Seminar notes: a nanobody against the USP8 dimerisation domain-containing protein from *Steinernema*

Target, USP8 dimerisation domain-containing protein (the sequence may be one domain of it): MNSDVLIVLNPKVRFEQLVAKSTVNVQLHPSMPLMRLIDALCLMKRLYEEYFEARNLEYAYMYGMRILSVSKAVVSRQDYCSSMTHIIENKILSKEFYAQMEQIRDAINHTYAKEAELLSKNMQERREQLLSATVSPESEHA

Binder, the starting nanobody: QVQLVESGGGLVQAEGSLRLSCLVSGDSFWSFSEGWYRQAPGKQREFVARISILGVPDYADSVRGRFTISKDNSKKTLYLQMGSLQPEDTAVYYCRLGYAYVYWGQGTQVTVSS

Folding the sequences together gives this model.
Amino acid sequence: MNSDVLIVLNPKVRFEQLVAKSTVNVQLHPSMPLMRLIDALCLMKRLYEEYFEARNLEYAYMYGMRILSVSKAVVSRQDYCSSMTHIIENKILSKEFYAQMEQIRDAINHTYAKEAELLSKNMQERREQLLSATVSPESEHA
Amino acid sequence: QVQLVESGGGLVQAEGSLRLSCLVSGDSFWSFSEGWYRQAPGKQREFVARISILGVPDYADSVRGRFTISKDNSKKTLYLQMGSLQPEDTAVYYCRLGYAYVYWGQGTQVTVSS
């Protein structure tokens, strides 16, 4: 049984791997202009929305988590002005965005659980077919 | 492994005040949304308050102006200051951490007598 099949059979491990791909330890250089970080957030938000609309939920999740991570770094900057909170909240980290992220996480975990059940069922049926083939000669070509 | 322990619940008279605490233990590096929910007997669990990574609080309409959410990162503790309590606020209160994983506390009972 290869590693890809083992991961699909375990929805928790599969989701942990998605989280790991979505959380990048990005060292933001302290001298990087704050406006470049905000421009990057706006670009990531557009990509997030495109993936979300296309129902590519894994990529939407990945970009959504990157938006959260970069936003956390932005608000931690010493040159961050509290007046900028309004702009980021309205354009990037809206209540709609947080609600969508909750929906995306739940949908991915639901899909992973269903795919694990289907794969497990298909593997059991194939195992039973192979056992029938070793008992019945006419099935040995299956 | 993340654990959430609520405290501060109890019995209080109407118009009284309580302060709930939620101590977060374990690695919560990827927590981006922290909040409080409550569940009264026979009802669905409902949102009470949350605080964003921007430090912006959000409240359910039923508690706005009476409750205040805050956190102390150095103590890894989330707070809910509840004032002007009414019998309708009687519920089990849960703290929640979201993204990437969802963690719930065990709940703490708040009972408001008339």

Everything here is an in silico prediction: the structures are modelled and the outcomes come from a model's interface score, with nothing measured. Numbering runs sequentially along each chain.

1. The first mutant carried F to Y at position 32, in CDR1, and L to I at position 54, in CDR2. F32 had packed against the target's M65, L68, S69 and K72, and L54 against its T85, I88, E89 and L93. By the score the mutant was inferior to the starting design, which stayed in place. Y32 kept L68 and hydrogen-bonded to S69, while I54 met V75, I88 and E89. Thinner packing around both residues is a plausible reason, but the pair can't be separated.

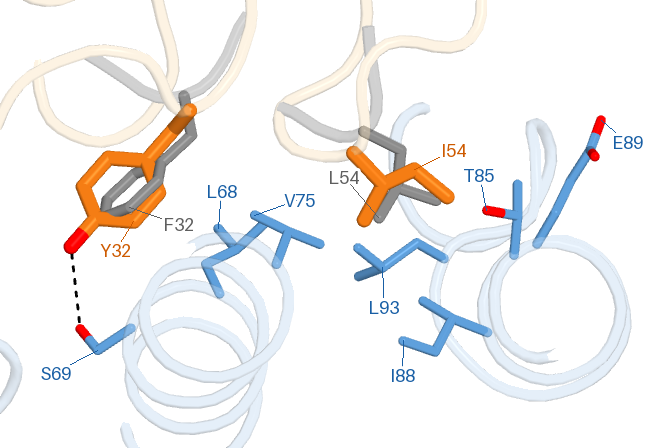
F to Y at position 32 and L to I at position 54 (old side chains gray, new ones orange, target residues blue), with the target's L68, S69, V75, T85, I88, E89 and L93. The close-ups each come from a single predicted structure, whose polar contacts are dashed; a bond that most other predictions lack is treated as absent in the text.

2. Next came F to Y at position 32 again, now with A to P at position 100, in CDR3. A100 had touched only the target's V19. This mutant scored above the starting design, and both replacements were carried forward. Y32 held all four of the old phenylalanine's contacts. P100 packed on V19 and M65, and its backbone hydrogen-bonded to Y61. Proline's larger nonpolar side chain probably helped, though the two replacements were not tested apart.

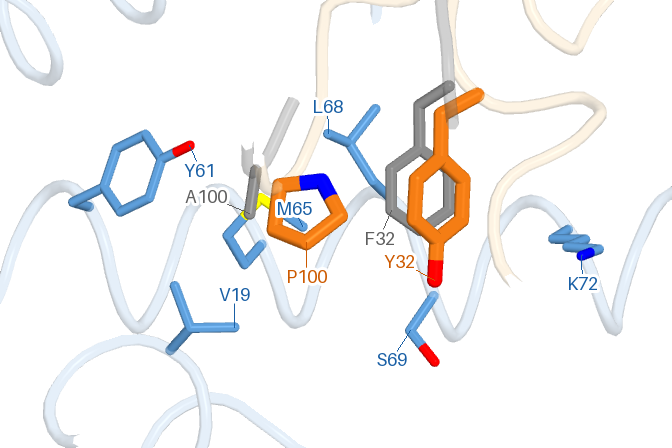
F to Y at position 32 and A to P at position 100, with the target's V19, Y61, M65, L68, S69 and K72.

3. Two CDR3 replacements followed: G to S at position 98 and Y to F at position 101. G98 had made a backbone hydrogen bond to the target's R105, and Y101 had packed on F15, E16 and V19. The score barely moved, so the mutant was predicted to be tolerated but was not adopted. S98 kept the backbone bond and F101 kept all three neighbors, which suggests that the tyrosine's hydroxyl mattered little there.

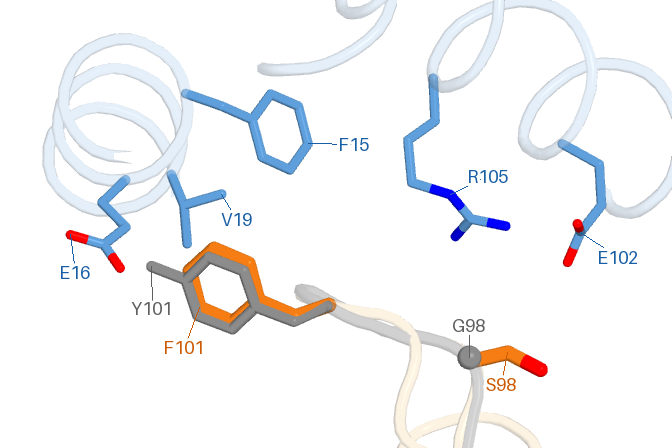
G to S at position 98 and Y to F at position 101, with the target's F15, E16, V19, E102 and R105.

4. CDR3 changed again, with G to Y at position 98, Y to L at position 99 and V to D at position 102. Y99 had packed on the target's M65, L68, Y98 and M101, and its side chain had hydrogen-bonded to E102 and to the backbone of Y98. V102 had rested on R105. The mutant was superior by the score, and all three replacements were kept. Y98 now packed on the target's E102, and L99 on Y61, M101 and E102. D102 formed a salt bridge with R105, despite lying near the like-charged D106. That opposite charge may have helped, but no single replacement can claim the gain.

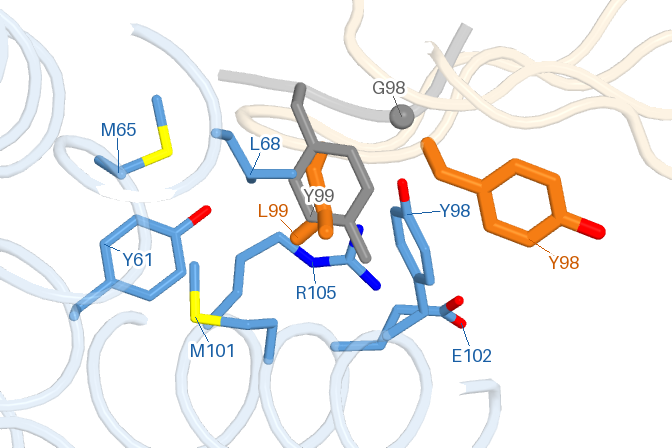
G to Y at position 98 and Y to L at position 99, with the target's Y61, M65, L68, Y98, M101, E102 and R105.

5. This mutant combined Y to E at position 32, L to F at position 54, R to S at position 96 and L to R at position 99. In the best design so far, Y32 and L54 packed on the same target residues as in the first two trials, L99 sat on Y61, M101 and E102, and R96 lay close to the like-charged R105. The mutant scored far below. The model could not place it reliably, so contacts explain nothing. Charge at two positions that had packed on nonpolar side chains is one possible cause.

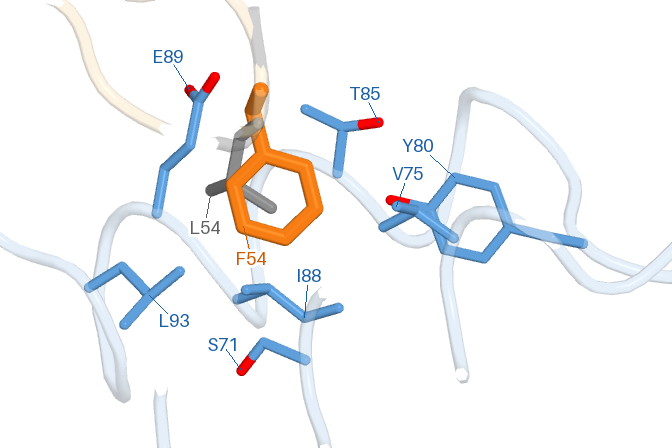
L to F at position 54, with the target's S71, V75, Y80, T85, I88, E89 and L93.

6. Here W to N at position 30, in CDR1, joined Y to H at position 98 and D to Q at position 102. W30 had no steady target contact, Y98 packed on the target's E102, and D102 held its salt bridge with R105. The result was practically level, and the best design so far stayed as it was. N30 only grazed K72. H98 still packed on E102 and added a backbone hydrogen bond to R105, while Q102 made slight contact with R105. The salt bridge at 102 therefore seems dispensable, at least in this company.

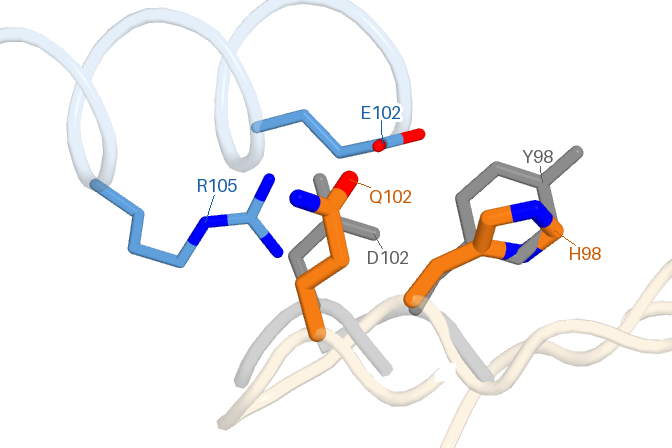
Y to H at position 98 and D to Q at position 102, with the target's E102 and R105.

7. Y to L at position 32, L to K at position 54 and Y to W at position 101 came together. Y101 had packed on the target's F15, E16 and V19, with a backbone hydrogen bond to R105. The mutant was predicted to be strongly damaging. L32 kept L68 and K72 but lost M65 and S69. K54 retained only E89, and W101 kept its three neighbors without the backbone bond. Lysine's charge probably suits poorly a spot where leucine had packed on I88 and L93, though the blame may be shared.

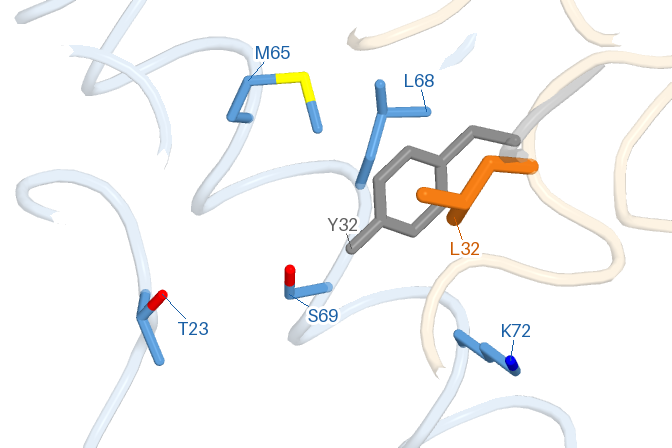
Y to L at position 32, with the target's T23, M65, L68, S69 and K72.

8. The next set was Y to W at position 32, R to Y at position 96 and D to K at position 102. It scored far below the best design so far. W32 reached M65 and L68 but no longer S69 or K72, and Y96 found no steady partner. K102 lay against the target's R105, positive beside positive. That repulsion is a likely contributor, since neutral glutamine at 102 had been tolerated in another combination.

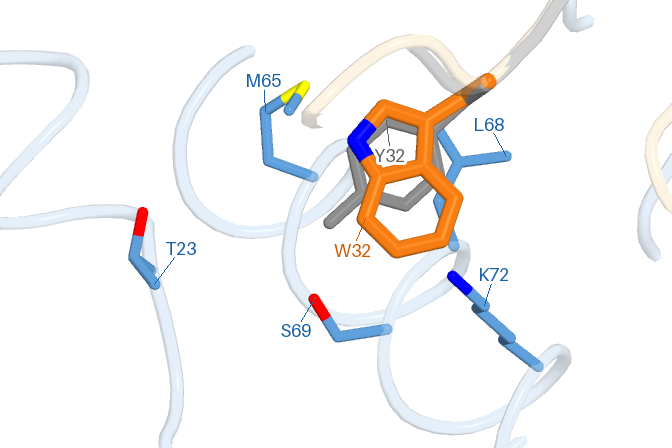
Y to W at position 32, with the target's T23, M65, L68, S69 and K72.

9. Four replacements arrived at once: S to T at positions 33 and 52, I to F at position 53, and Y to S at position 98. S33 and S52 had both packed on the target's Y98, and I53, in CDR2, on L68, S71, K72 and L93. The mutant was superior by the score, and all four were carried forward. T33 and T52 stayed on the target's Y98, and F53 kept S71, K72 and L93. S98 hydrogen-bonded to E102 and R105. A small polar side chain plausibly suits that charged pair, but the gain belongs to the set.

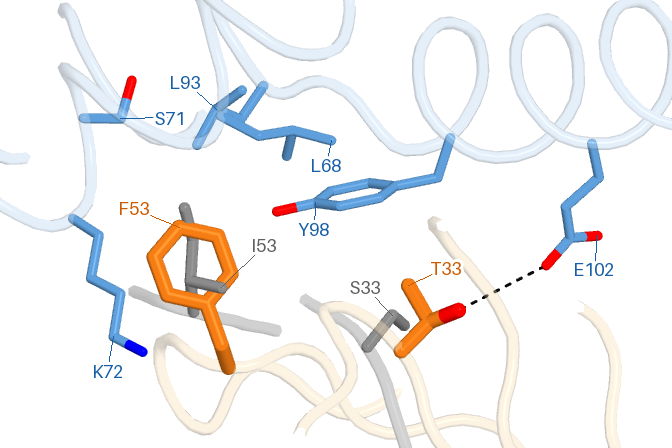
S to T at position 33 and I to F at position 53, with the target's L68, S71, K72, L93, Y98 and E102.

10. Y to M at position 32 was paired with L to V at position 54. In the best design so far, Y32 packed on the target's M65 and L68 and hydrogen-bonded to S69, while L54 packed on V75. The mutant fell far below. V54 kept V75, but M32 held only L68. Losing the tyrosine's ring and hydroxyl together is the likelier cause, though not an isolated one.

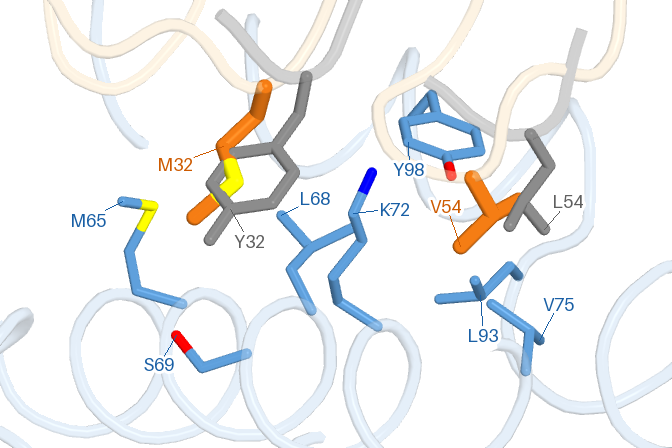
Y to M at position 32 and L to V at position 54, with the target's M65, L68, S69, K72, V75, L93 and Y98.

11. The same two positions then took Y to R at 32 and L to Y at 54. Again the prediction was strongly damaging. R32 still packed on M65 and L68 but gave up the hydrogen bond to S69, and Y54 left V75 for E89 and L93. A charged, flexible chain may be a poor stand-in for tyrosine here, but position 54 changed as well.

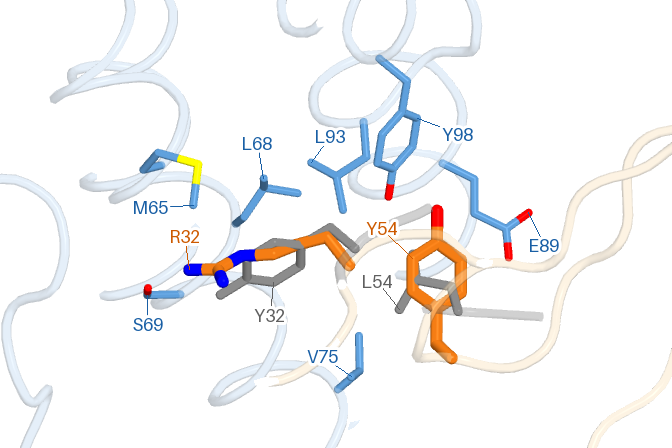
Y to R at position 32 and L to Y at position 54, with the target's M65, L68, S69, V75, E89, L93 and Y98.

12. F to A at position 53 came with P to L at position 100. F53 had packed on the target's S71, K72 and L93, and P100 on V19 and M65, with its backbone bond to Y61. The mutant was far inferior by the score. L100 kept every contact of the proline, whereas A53 made only faint ones, with L68, K72 and Y98. The lost bulk at 53 is thus the likelier culprit.

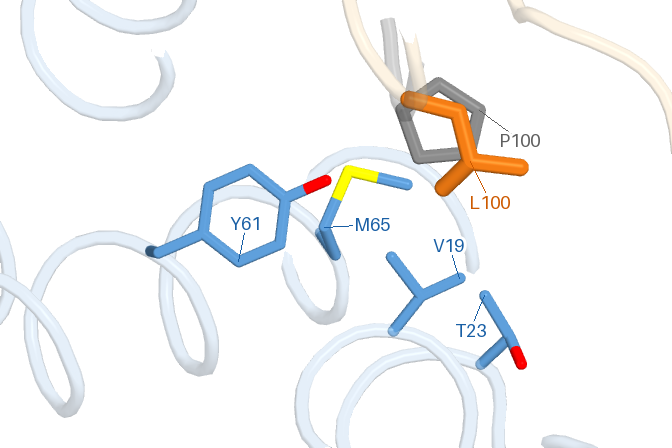
P to L at position 100, with the target's V19, T23, Y61 and M65.

13. Three neighbors in CDR3 changed: S to I at position 98, L to E at position 99 and P to Y at position 100. The score dropped a long way. Y100 matched the proline's contacts. I98 lost the hydrogen bonds to the target's E102 and R105, and E99 had only weak contact with M65 and R105. An acidic side chain probably cannot replace leucine's packing on Y61 and M101, though I98 may share the fault.

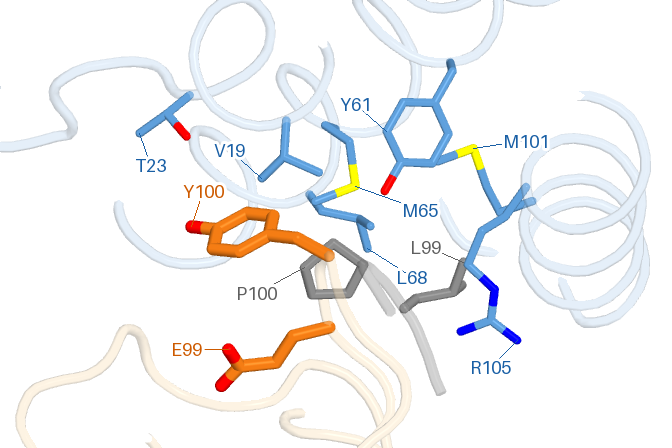
L to E at position 99 and P to Y at position 100, with the target's V19, T23, Y61, M65, L68, M101 and R105.

14. This mutant held Y to N at position 32, S to G at position 98 and L to M at position 99. It too was predicted to be severely damaging. M99 kept leucine's contacts and added R105, and G98 made a backbone hydrogen bond to R105. N32 packed on L68 and hydrogen-bonded to K72, but lost M65 and S69. Suspicion falls on the small, nonaromatic asparagine, without proof.

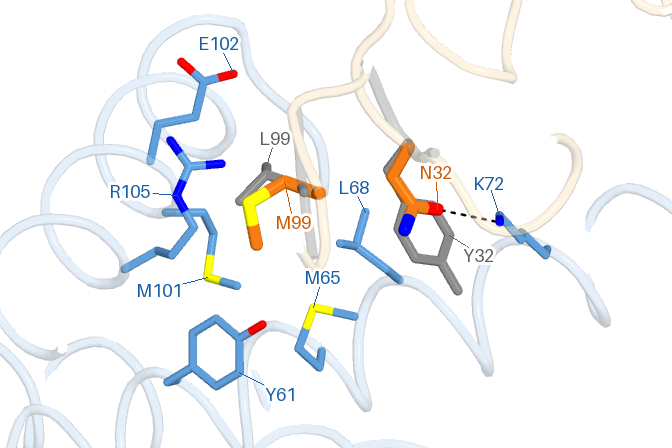
Y to N at position 32 and L to M at position 99, with the target's Y61, M65, L68, K72, M101, E102 and R105.

15. F to H at position 53 was combined with D to N at position 102. The mutant scored about even, so the best design so far was retained. H53 packed on L68 and K72, and its side chain hydrogen-bonded to S71 and to the backbone of L68. N102 still packed on R105 without the salt bridge. Histidine, both aromatic and polar, may have exchanged packing for hydrogen bonds at little cost.

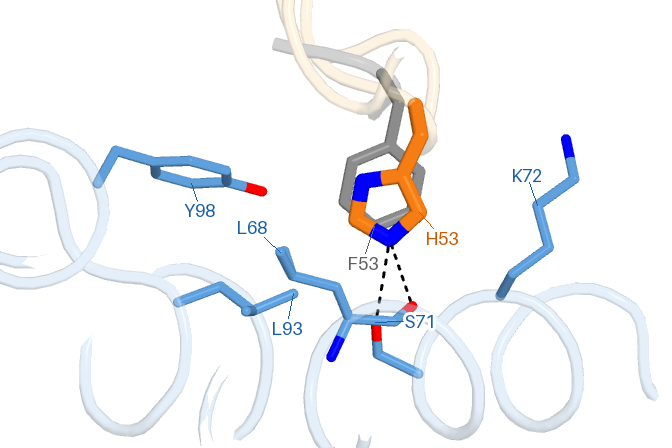
F to H at position 53, with the target's L68, S71, K72, L93 and Y98.

16. Y to N at position 32, F to Y at position 53, D to L at position 58 and P to A at position 100 were made together. D58, in CDR2, had held a salt bridge with the target's K95. The mutant scored far below, and its modelled placement was too uncertain to read. Leucine cannot form that salt bridge, which may have contributed, but the contacts settle nothing.

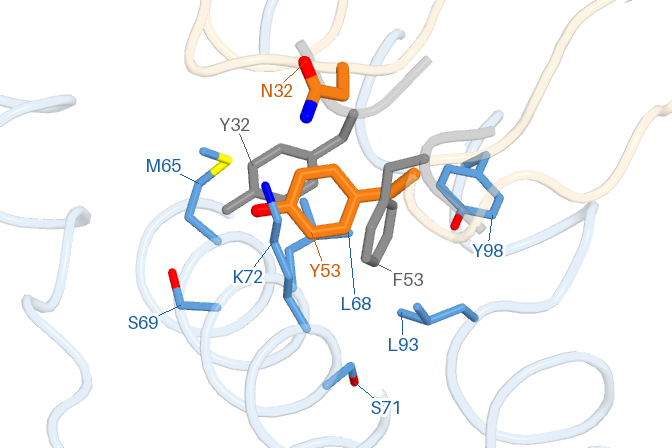
Y to N at position 32 and F to Y at position 53, with the target's M65, L68, S69, S71, K72, L93 and Y98.

17. L to F at position 99 was joined by D to E at position 102. The mutant was plainly inferior. F99 kept leucine's contacts and added M65. The binder's new E102 lost the salt bridge with R105 and lay close to the target's own E102. Repulsion between the two acids is a reasonable explanation, though F99 cannot be cleared.

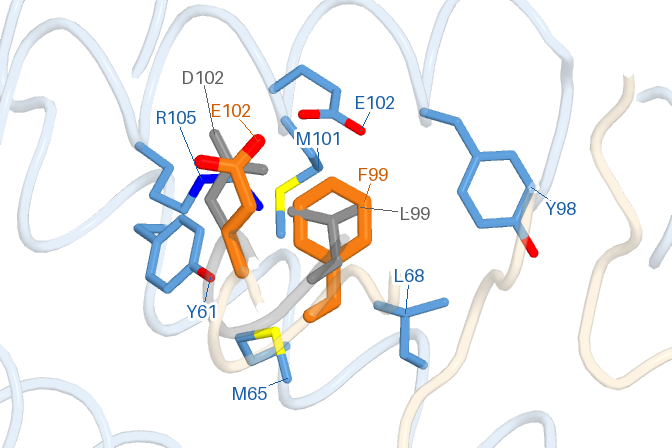
L to F at position 99 and D to E at position 102, with the target's Y61, M65, L68, Y98, M101, E102 and R105.

18. Y to D at position 32 came with E to M at position 34, which had no steady target contact, and V to S at position 56, where valine had packed on the target's E89. The mutant scored below the best design so far. D32 formed a salt bridge with K72 and S56 a hydrogen bond to E89, while M34 touched nothing steadily. The new polar contacts apparently did not repay the tyrosine's lost hold on M65 and S69.

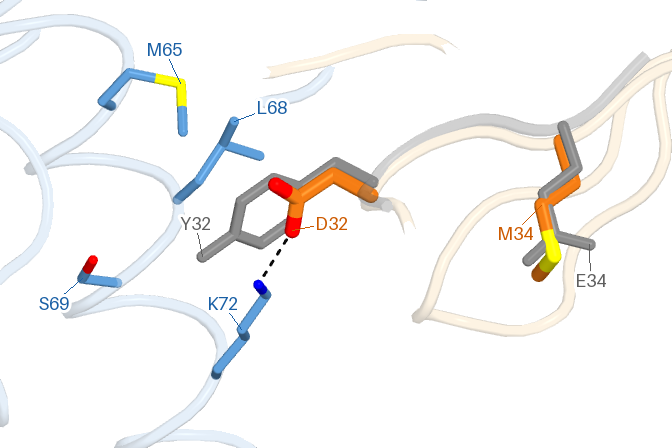
Y to D at position 32 and E to M at position 34, with the target's M65, L68, S69 and K72.

The best design overall was therefore the mutant from the ninth trial, which scored far above the start. It carries Y32, T33, T52, F53, S98, L99, P100 and D102.

Best design: QVQLVESGGGLVQAEGSLRLSCLVSGDSFWSYTEGWYRQAPGKQREFVARITFLGVPDYADSVRGRFTISKDNSKKTLYLQMGSLQPEDTAVYYCRLSLPYDYWGQGTQVTVSS

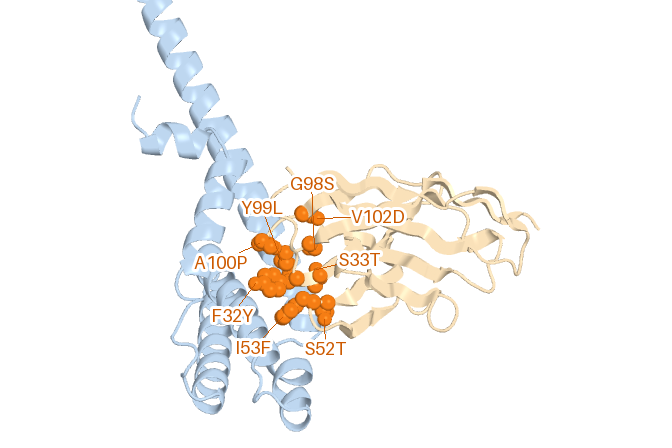
The whole final complex, with the target pale blue, the binder pale orange and the side chains that differ from the start as orange spheres.

What does this target want from a binder? The predictions favor tyrosine at position 32, packed on M65 and L68 and hydrogen-bonded to S69. Every mutant that replaced it scored lower, whether the newcomer was charged, nonpolar or tryptophan, though always alongside other changes. Position 53 favors a broad aromatic side chain near S71 and K72. Histidine was tolerated there, while alanine appeared in a large loss. At 54, leucine was never bettered.

In CDR3, leucine at 99 suits Y61 and M101, and charge there is best avoided. Proline at 100 came with a gain, but leucine and tyrosine made the same contacts, so its special merit is unproven. Position 98 accepts several side chains, with small, polar serine in the best design. Position 102 favors aspartate beside R105. Neutral glutamine and asparagine were tolerated, and lysine is best avoided. Tyrosine at 101 covers F15, E16 and V19, and phenylalanine served about as well. Keeping D58 opposite K95 and R96 opposite E102 also looks prudent, though neither was tested alone.